Side-chain chemistry of a nanobody against the BRCT domain of replication factor C

A surface that mixes hydrophobic side chains with acidic and basic ones poses a chemical problem: a binder must cover the nonpolar groups without stripping the charges of water and leaving them unpaired. The site considered here, formed by helices and loops of the BRCT domain of Drosophila melanogaster replication factor C subunit 1, is such a surface. Nothing below is measured; structures and outcomes alike are computed predictions.

Target sequence: GSPDCLSGLTFVVTGVLESMEREEAESVIKEYGGKVMTVVGKKLKYLVVGEEAGPKKLAVAEELNIPILSEDGLFDLIREKSGIAKQVKEE

Starting nanobody (VHH): AVQLQASGGGFVQPGGSLRLSCAASGFYIEIFNSGWFRQAPGKEREFVSAILAFTGRTYYADSVKGRFTISRDNSKNTVYLQMNSLRAEDTATYYCAATSSKSLAEEYFDYWGQGTQVTVSS

Predicted structure:
């Protein structure tokens, strides 16, 4: 089964993603235990940003120092939280 | 330890079928892009098929389209290659591999299984 590696993390998805629709990305987040929100605020852990992301959401995230992830960044976060991405880079 | 174990190869007559398995351990296969490559003696290794992380979108080399099907069973942490209508030119060592890269080019695959031999002979 899928890991619950995003438990306790909250996400907003904005803009047009490269490989999937926003709703699909939200479903992936939920599948791995994350919570999807609609408003960027103090409780938000990550903002996932595609093309033409909403300017207000970007501005609030910048003001609140909320980390921004690309689509690939979201996938890499899932890999990192699952505890396996580090071995790919070691010599 | 991250490992991929390919199996299911064998000897088969032309027109026959085989199913290859690639069992992953030490990580969840579904969060990586997975691919099958093959290498015949004296030839360079070539791409056969891939299945993408998360979405499960699939890709095939032109030479195998309509005959081979890649799939993934997340509950068994295993990727499969169903090979139907096998031909002599499908004879090769088949390797499964995984990557976090969007590129499906061979050089971007970080994890490789041991090969499994497929021999198609009349």
């Amino acid at each position: 089964g899928s890991p619950d590696c995003l438990s306790g993390l909250t996400f907003v998805v904005t803009g047009v993603l490269e490989s999937m629709e926003r709703e699909e990305a939200e479903s992936v987040i939920k599948e791995y235990g994350g919570k999807v929100m609609t408003v960027v605020g103090k409780k938000l852990k990550y903002l996932v940003v595609g093309e033409e992301a909403g300017p207000k959401k970007l501005a609030v995230a910048e003001e609140l120092n909320i980390p921004i992830l690309s689509e690939d960044g979201l996938f890499d976060l899932i890999r990192e939280k699952s505890g396996i991405a580090k071995q790919v880079k070691e010599e | 330890a991250v490992q991929l174990q390919a199996s299911g190869g064998g000897f088969v007559q032309p027109g026959g079928s085989l199913r290859l398995s690639c069992a992953a351990s030490g990580f969840y296969i579904e969060i990586f892009n997975s691919g099958w490559f093959r290498q015949a003696p004296g030839k360079e290794r070539e791409f056969v098929s891939a299945i993408l992380a998360f979405t499960g979108r699939t890709y095939y080399a032109d030479s195998v389209k309509g005959r081979f099907t890649i799939s993934r069973d997340n509950s068994k942490n295993t990727v499969y290659l169903q090979m139907n209508s096998l031909r002599a030119e499908d004879t090769a060592t088949y390797y499964c591999a995984a990557t976090s890269s969007k590129s499906l080019a061979e050089e971007y695959f970080d994890y490789w299984g041991q090969g499994t031999q497929v021999t198609v002979s009349s």

Residues are numbered sequentially along each chain, not by an antibody scheme. In the starting model, the binder's CDR1 lies across the target's N-terminus, Tyr32, Arg79 and Ile84. CDR2 places Phe54 among hydrophobic helix residues and Thr55 against target Met20, while CDR3 brings Ser100 to target Arg79 and Lys102 to target Glu18 and Asp72.

If I31V/D110G is made in the starting binder, predicted binding goes up. Binder Val31, one carbon smaller than isoleucine, still rests on target Tyr32 and Arg79 and keeps the backbone hydrogen bond to Arg79. In CDR3, Asp110 has no lasting contact, and its glycine replacement only grazes target Gln87. Neighbouring binder residues gain packing, Tyr28 on target Ser82 and Glu30 on target Ser2 and Tyr32. CDR1 may therefore sit more closely, although neither edit can be credited alone. Both are carried forward.

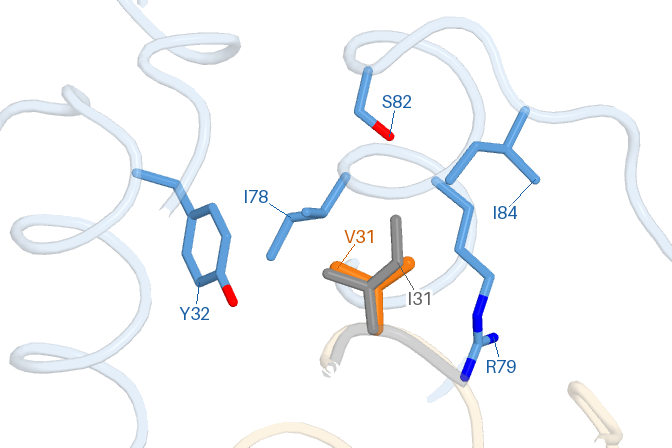
I31V beside target Tyr32, Ile78 and Arg79, with the old side chain gray, the new one orange and target residues blue. Only one of the repeated predictions is pictured each time, with dashes for its possible hydrogen bonds; the description keeps to bonds found in a majority of the models.

With Y28N/E30Q tried next, modelled binding drops far below that of the best design so far. The ring of binder Tyr28 lies against target Pro3, Ser82 and Ile84, whereas asparagine only brushes Pro3 and Ile84. Binder Gln30 removes a negative charge near target Glu31 and hydrogen-bonds to that residue as well as to target Ser2 and Tyr32. These polar gains apparently cannot repay the lost packing, and the pair is discarded.

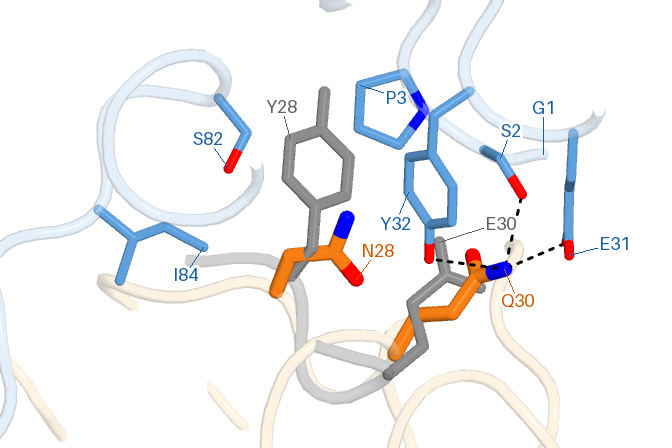
Y28N/E30Q with target Ser2, Pro3, Glu31, Tyr32 and Ser82.

F32D/T55P is expected to impair binding severely. Beforehand, binder Phe32 covers target Arg79 and Ile84, and Thr55 meets target Met20. The edited binder cannot be placed reliably, so its contacts are unknown. Aspartate removes an aromatic surface and proline restricts the CDR2 backbone; either could be responsible, and neither is kept.

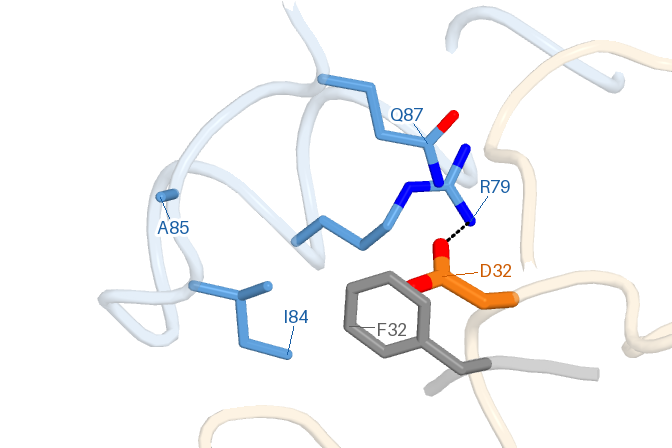
F32D with target Arg79, Ile84, Ala85 and Gln87.

The S34A design looks, in the model, like a better binder than the best design so far. Binder position 34, in CDR1, makes no persistent contact with the target as either serine or alanine, so the contacts do not explain the gain. Removing the hydroxyl might help the nanobody's internal packing. Ala34 is carried forward.

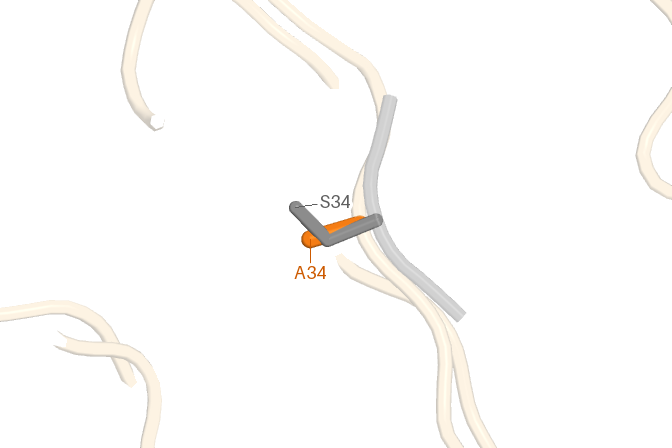
S34A, with no target residue near enough to be drawn.

Binding is next computed for Y28A, which hurts it greatly. Binder Tyr28 packs against target Pro3 and Ser82, but alanine manages only a glancing contact with Ile84. Binder Glu30 also loses its packing on target Ser2 and Tyr32. Aromatic rings stack well on proline, and this single edit suggests that the tyrosine both supplies contact and steadies the adjoining loop. Tyr28 stays.

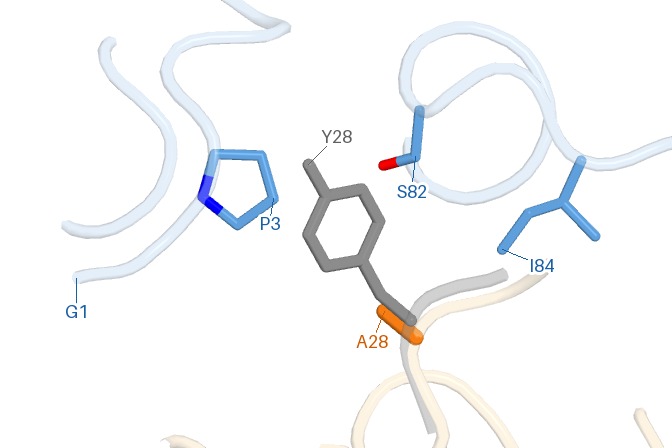
Y28A with target Gly1, Pro3, Ser82 and Ile84.

If Y28R/Y108W is introduced, predicted binding goes down sharply. Binder Arg28 lies against target Gly1 instead of Pro3 and Ser82, and binder Glu30 loses its hydrogen bond and packing with target Ser2. In CDR3, position 108 merely trades a marginal contact with target Lys89 for one with Gln87. A long, flexible cation seems a poor substitute for the ring at 28, though the tryptophan may share the blame. Both edits are dropped.

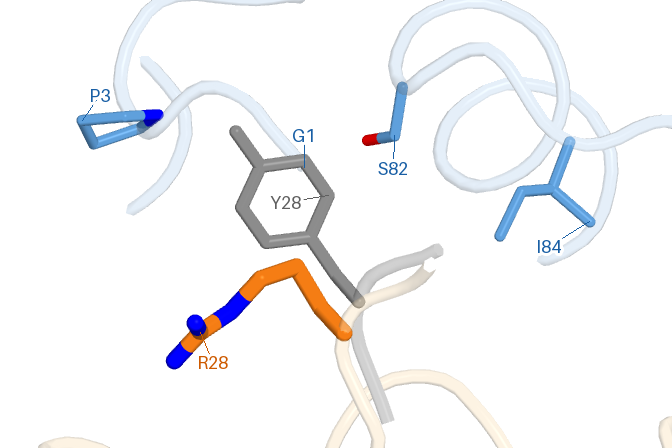
Y28R with target Gly1, Pro3, Ser82 and Ile84.

When E30T/V31L/S100Q is tried, binding falls steeply, according to the model. Binder Glu30 hydrogen-bonds to target Ser2 and Tyr32, while the shorter threonine scarcely reaches that tyrosine. Binder Leu31 adds contact with target Ile84. Gln100 keeps the serine's packing on target Arg79 and Gln87, adds Lys86, and hydrogen-bonds to the backbone of Ala85 and Gln87. However, binder Phe32 loses target Arg79 and Gln87, and binder Tyr111 also loses Gln87. The new contacts seem to come at the expense of more useful ones, and the design is set aside.

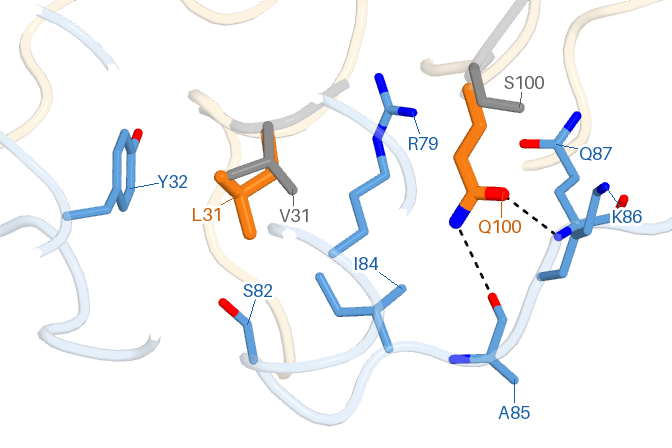
V31L/S100Q with target Tyr32, Arg79, Ile84, Ala85, Lys86 and Gln87.

E30Q/F32Y/Y108S is predicted to improve binding. Binder Gln30 retains the hydrogen bonds to target Ser2 and Tyr32 without holding a negative charge beside target Glu31. The binder's new Tyr32 stays on target Arg79 but gives up the phenylalanine's contacts with Ile84 and Gln87. In CDR3, position 108 loses its faint contact with target Lys89, and Tyr111 leaves target Gln87. Since packing shrinks, relief of charge repulsion is a plausible explanation, although the edits are not separated here. All three enter the best design so far.

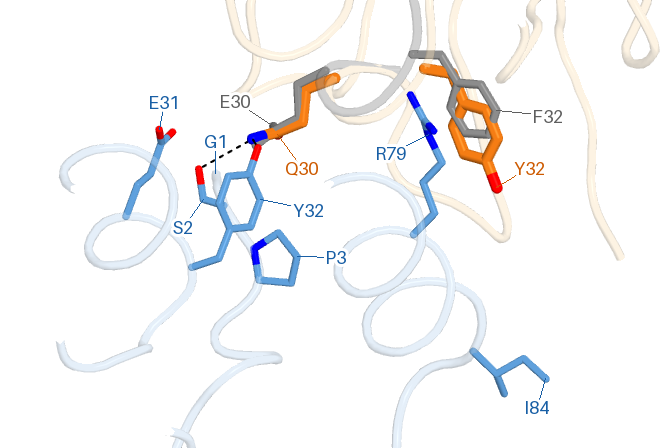
E30Q/F32Y with target Ser2, Glu31, Tyr32, Arg79 and Ile84.

The Q30E/V31L design is predicted to be a worse binder than the best design so far. Binder Glu30 keeps the glutamine's hydrogen bonds but restores the charge, and Leu31 adds target Ile78 to the valine's contacts. Elsewhere, a hydrogen bond between the backbones of binder framework residue Asn74 and target Gly1 disappears. Either the charge or the extra bulk may shift the fit, and neither edit is retained.

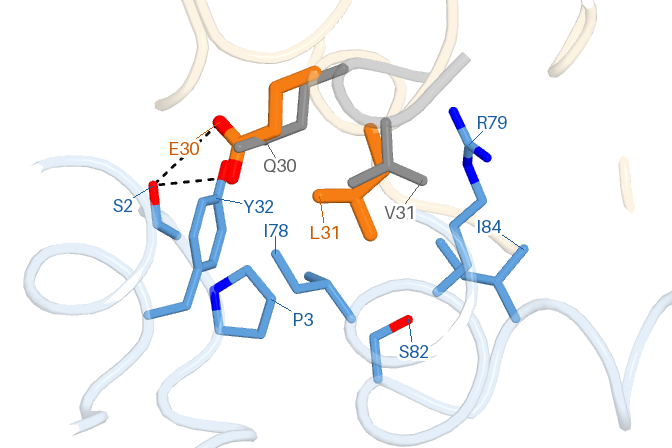
Q30E/V31L with target Ser2, Tyr32, Ile78 and Arg79.

Evaluated on its own, F54L greatly weakens predicted binding. Binder Phe54 sits among target Val28, Tyr32, Phe75 and Ile78; leucine keeps the others but no longer reaches Ile78. Hydrophobicity alone thus appears insufficient. The broad, flat ring probably fills this patch more completely and pairs better with its aromatic residues, and it remains in place.

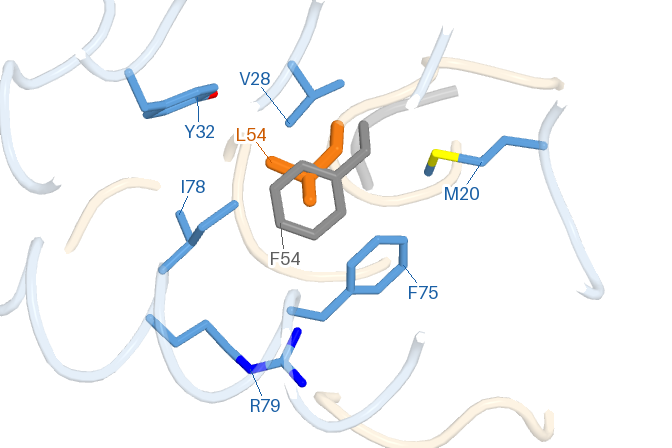
F54L with target Val28, Tyr32, Phe75 and Ile78.

If V31L/Y32F/N33D is made, binding is expected to go down. Binder Leu31 again gains target Ile78, and Phe32 regains target Ile84 alongside Arg79, but binder Gln30 stops packing on target Tyr32. Binder position 33 has no stable target contact as asparagine or aspartate. The added nonpolar contact may disturb the seating of CDR1, or the new charge may act indirectly. The edits are discarded.

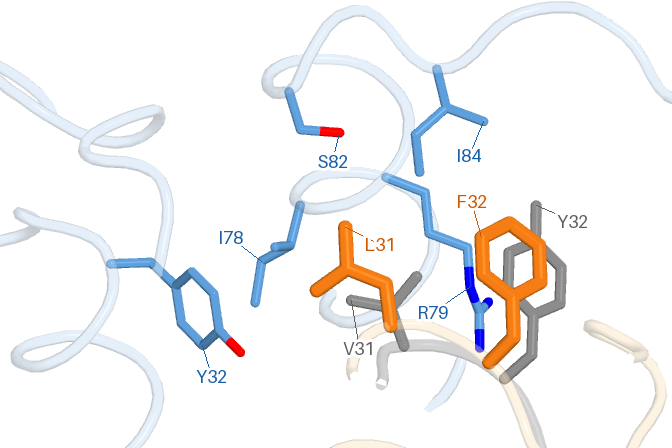
V31L/Y32F with target Tyr32, Ile78, Arg79 and Ile84.

With Q30M tried alone, modelled binding drops. Methionine is similar in length to binder Gln30 and lies against target Ser2 and Tyr32, but it forms neither of the amide's hydrogen bonds to them. The backbone link from binder Asn74 to target Gly1 is also lost. This position seems to need a polar tip as well as reach, and glutamine stays.

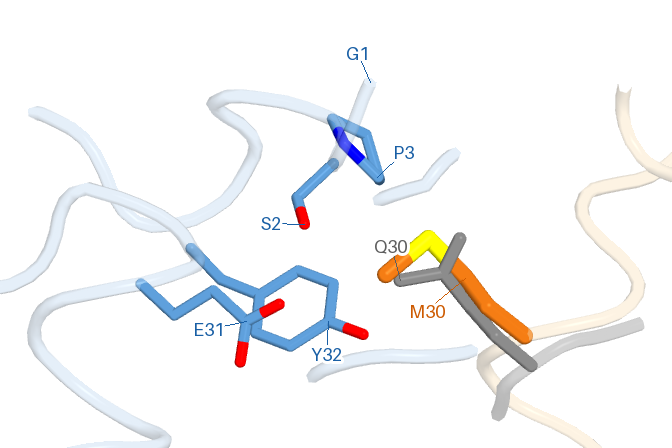
Q30M with target Gly1, Ser2, Glu31 and Tyr32.

Y28N/F54Y/S100N is predicted to impair binding by a wide margin. The edits alter binder contacts in every CDR: Tyr28 on target Pro3 and Ser82, Phe54 in the hydrophobic patch, and Ser100 on target Arg79. No trustworthy arrangement of the complex emerges to show what replaces them. Given the Y28A result, losing the ring at 28 could suffice, but the other edits may contribute. None is kept.

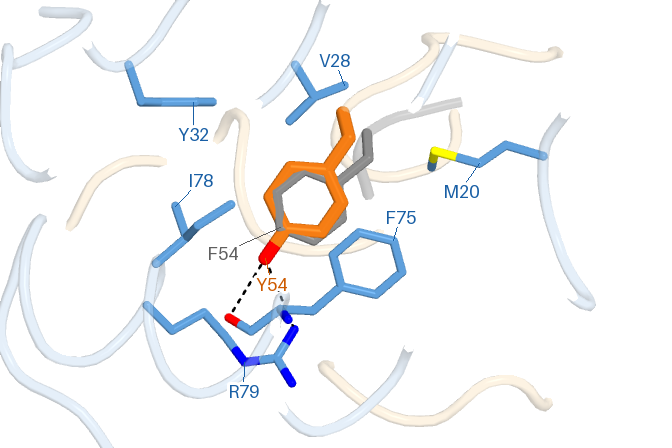
F54Y with target Met20, Val28, Tyr32, Phe75 and Ile78.

The Y32W/F54Y/K102Q design looks, by prediction, like a far worse binder than the best design so far. Binder Trp32 extends from target Arg79 onto Ile84 and Gln87, and Tyr54 preserves the phenylalanine's packing while hydrogen-bonding to the backbone of target Phe75. Neutral Gln102, however, forfeits the lysine's salt bridges to target Glu18 and Asp72 and only skims Asp72 and Phe75. Lost charge pairing is a likely cause, though burying a hydroxyl at 54 may also be costly. The design is dropped.

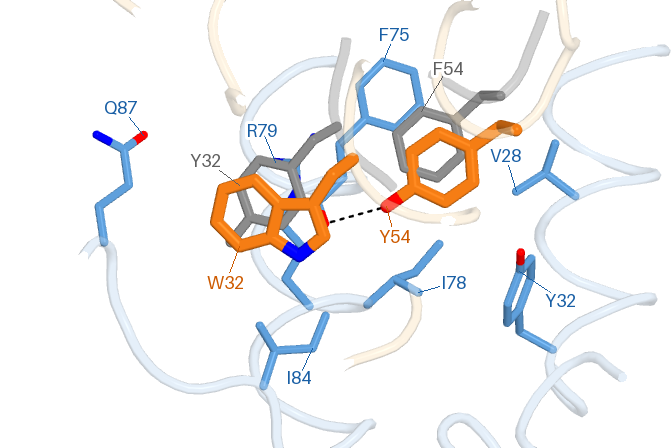
Y32W/F54Y with target Val28, Tyr32, Phe75, Arg79, Ile84 and Gln87.

Binding is computed for G26A/Y32L/F54M, which hurts it badly. Binder Gly26 has no regular target contact, whereas binder Tyr32 rests on target Arg79 and Phe54 occupies the hydrophobic patch. The edited binder's position is too uncertain for contacts to be assigned. Exchanging both rings for aliphatic chains plausibly spoils the fit, and alanine might also constrain the start of CDR1. These edits are not adopted.

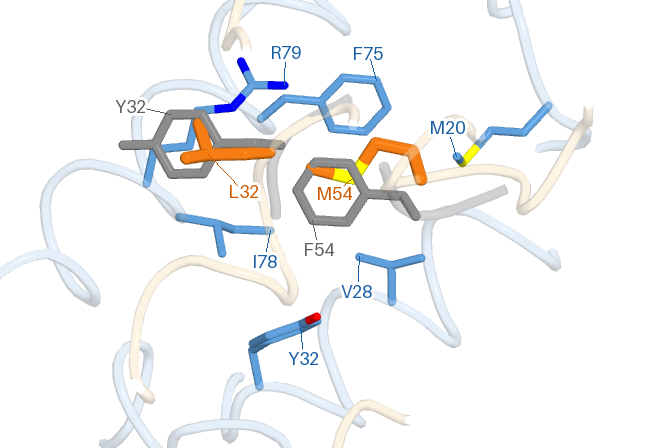
Y32L/F54M laid onto the earlier design's pose, with target Val28, Tyr32, Phe75, Ile78 and Arg79.

If Y28S/V31L/K102G is made, predicted binding goes down a long way. Binder Ser28 loses the tyrosine's hold on target Pro3 and Ser82, and Gly102 has no side chain to pair with target Glu18 and Asp72. Leu31 simply reproduces the valine's contacts. Binder Gln30 also loses its bond to target Ser2 and its packing on target Tyr32, and binder Asn74 releases target Gly1. Two separate parts of the interface appear to loosen together, and the edits are rejected.

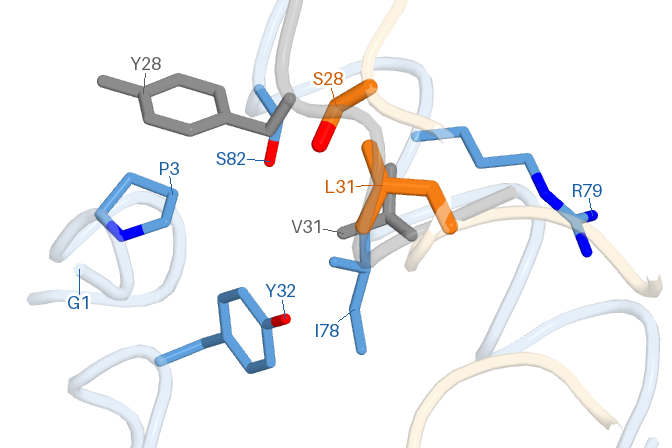
Y28S/V31L with target Gly1, Pro3, Tyr32, Arg79 and Ser82.

The best design overall carries E30Q/I31V/F32Y/S34A/Y108S/D110G. It is predicted to bind far better than the starting nanobody, and its interface is modelled with confidence.

Final sequence: AVQLQASGGGFVQPGGSLRLSCAASGFYIQVYNAGWFRQAPGKEREFVSAILAFTGRTYYADSVKGRFTISRDNSKNTVYLQMNSLRAEDTATYYCAATSSKSLAEESFGYWGQGTQVTVSS

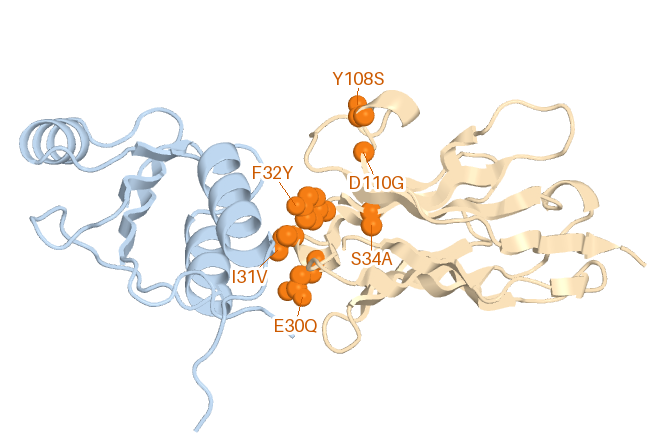
The whole final complex, with the target pale blue, the binder pale orange and side chains that differ from the start as orange spheres.

For this target, the predictions most clearly favor three binder residues, each tested by a single edit: Tyr28 against target Pro3 and Ser82; Phe54 among target Val28, Tyr32, Phe75 and Ile78; and Gln30, long, neutral and polar, hydrogen-bonded to target Ser2 and Tyr32. Combined edits give less direct support for a positive Lys102 paired with target Glu18 and Asp72, and for a compact Val31 and an aromatic residue at binder position 32, both against target Arg79. Binder Ala34 is favored without steady contact, while Thr55, Ser100 and the Asn74 backbone complete the interface.

The predictions argue against replacing the binder's ring at 28 or 54, or putting a nonpolar side chain at 30. Designs with leucine at 31 or no charge at 102 also consistently fare worse, although always alongside other edits. Extra contacts with target residues Ile84 to Gln87 do not appear to compensate for losses among the central rings, hydrogen bonds and salt bridges.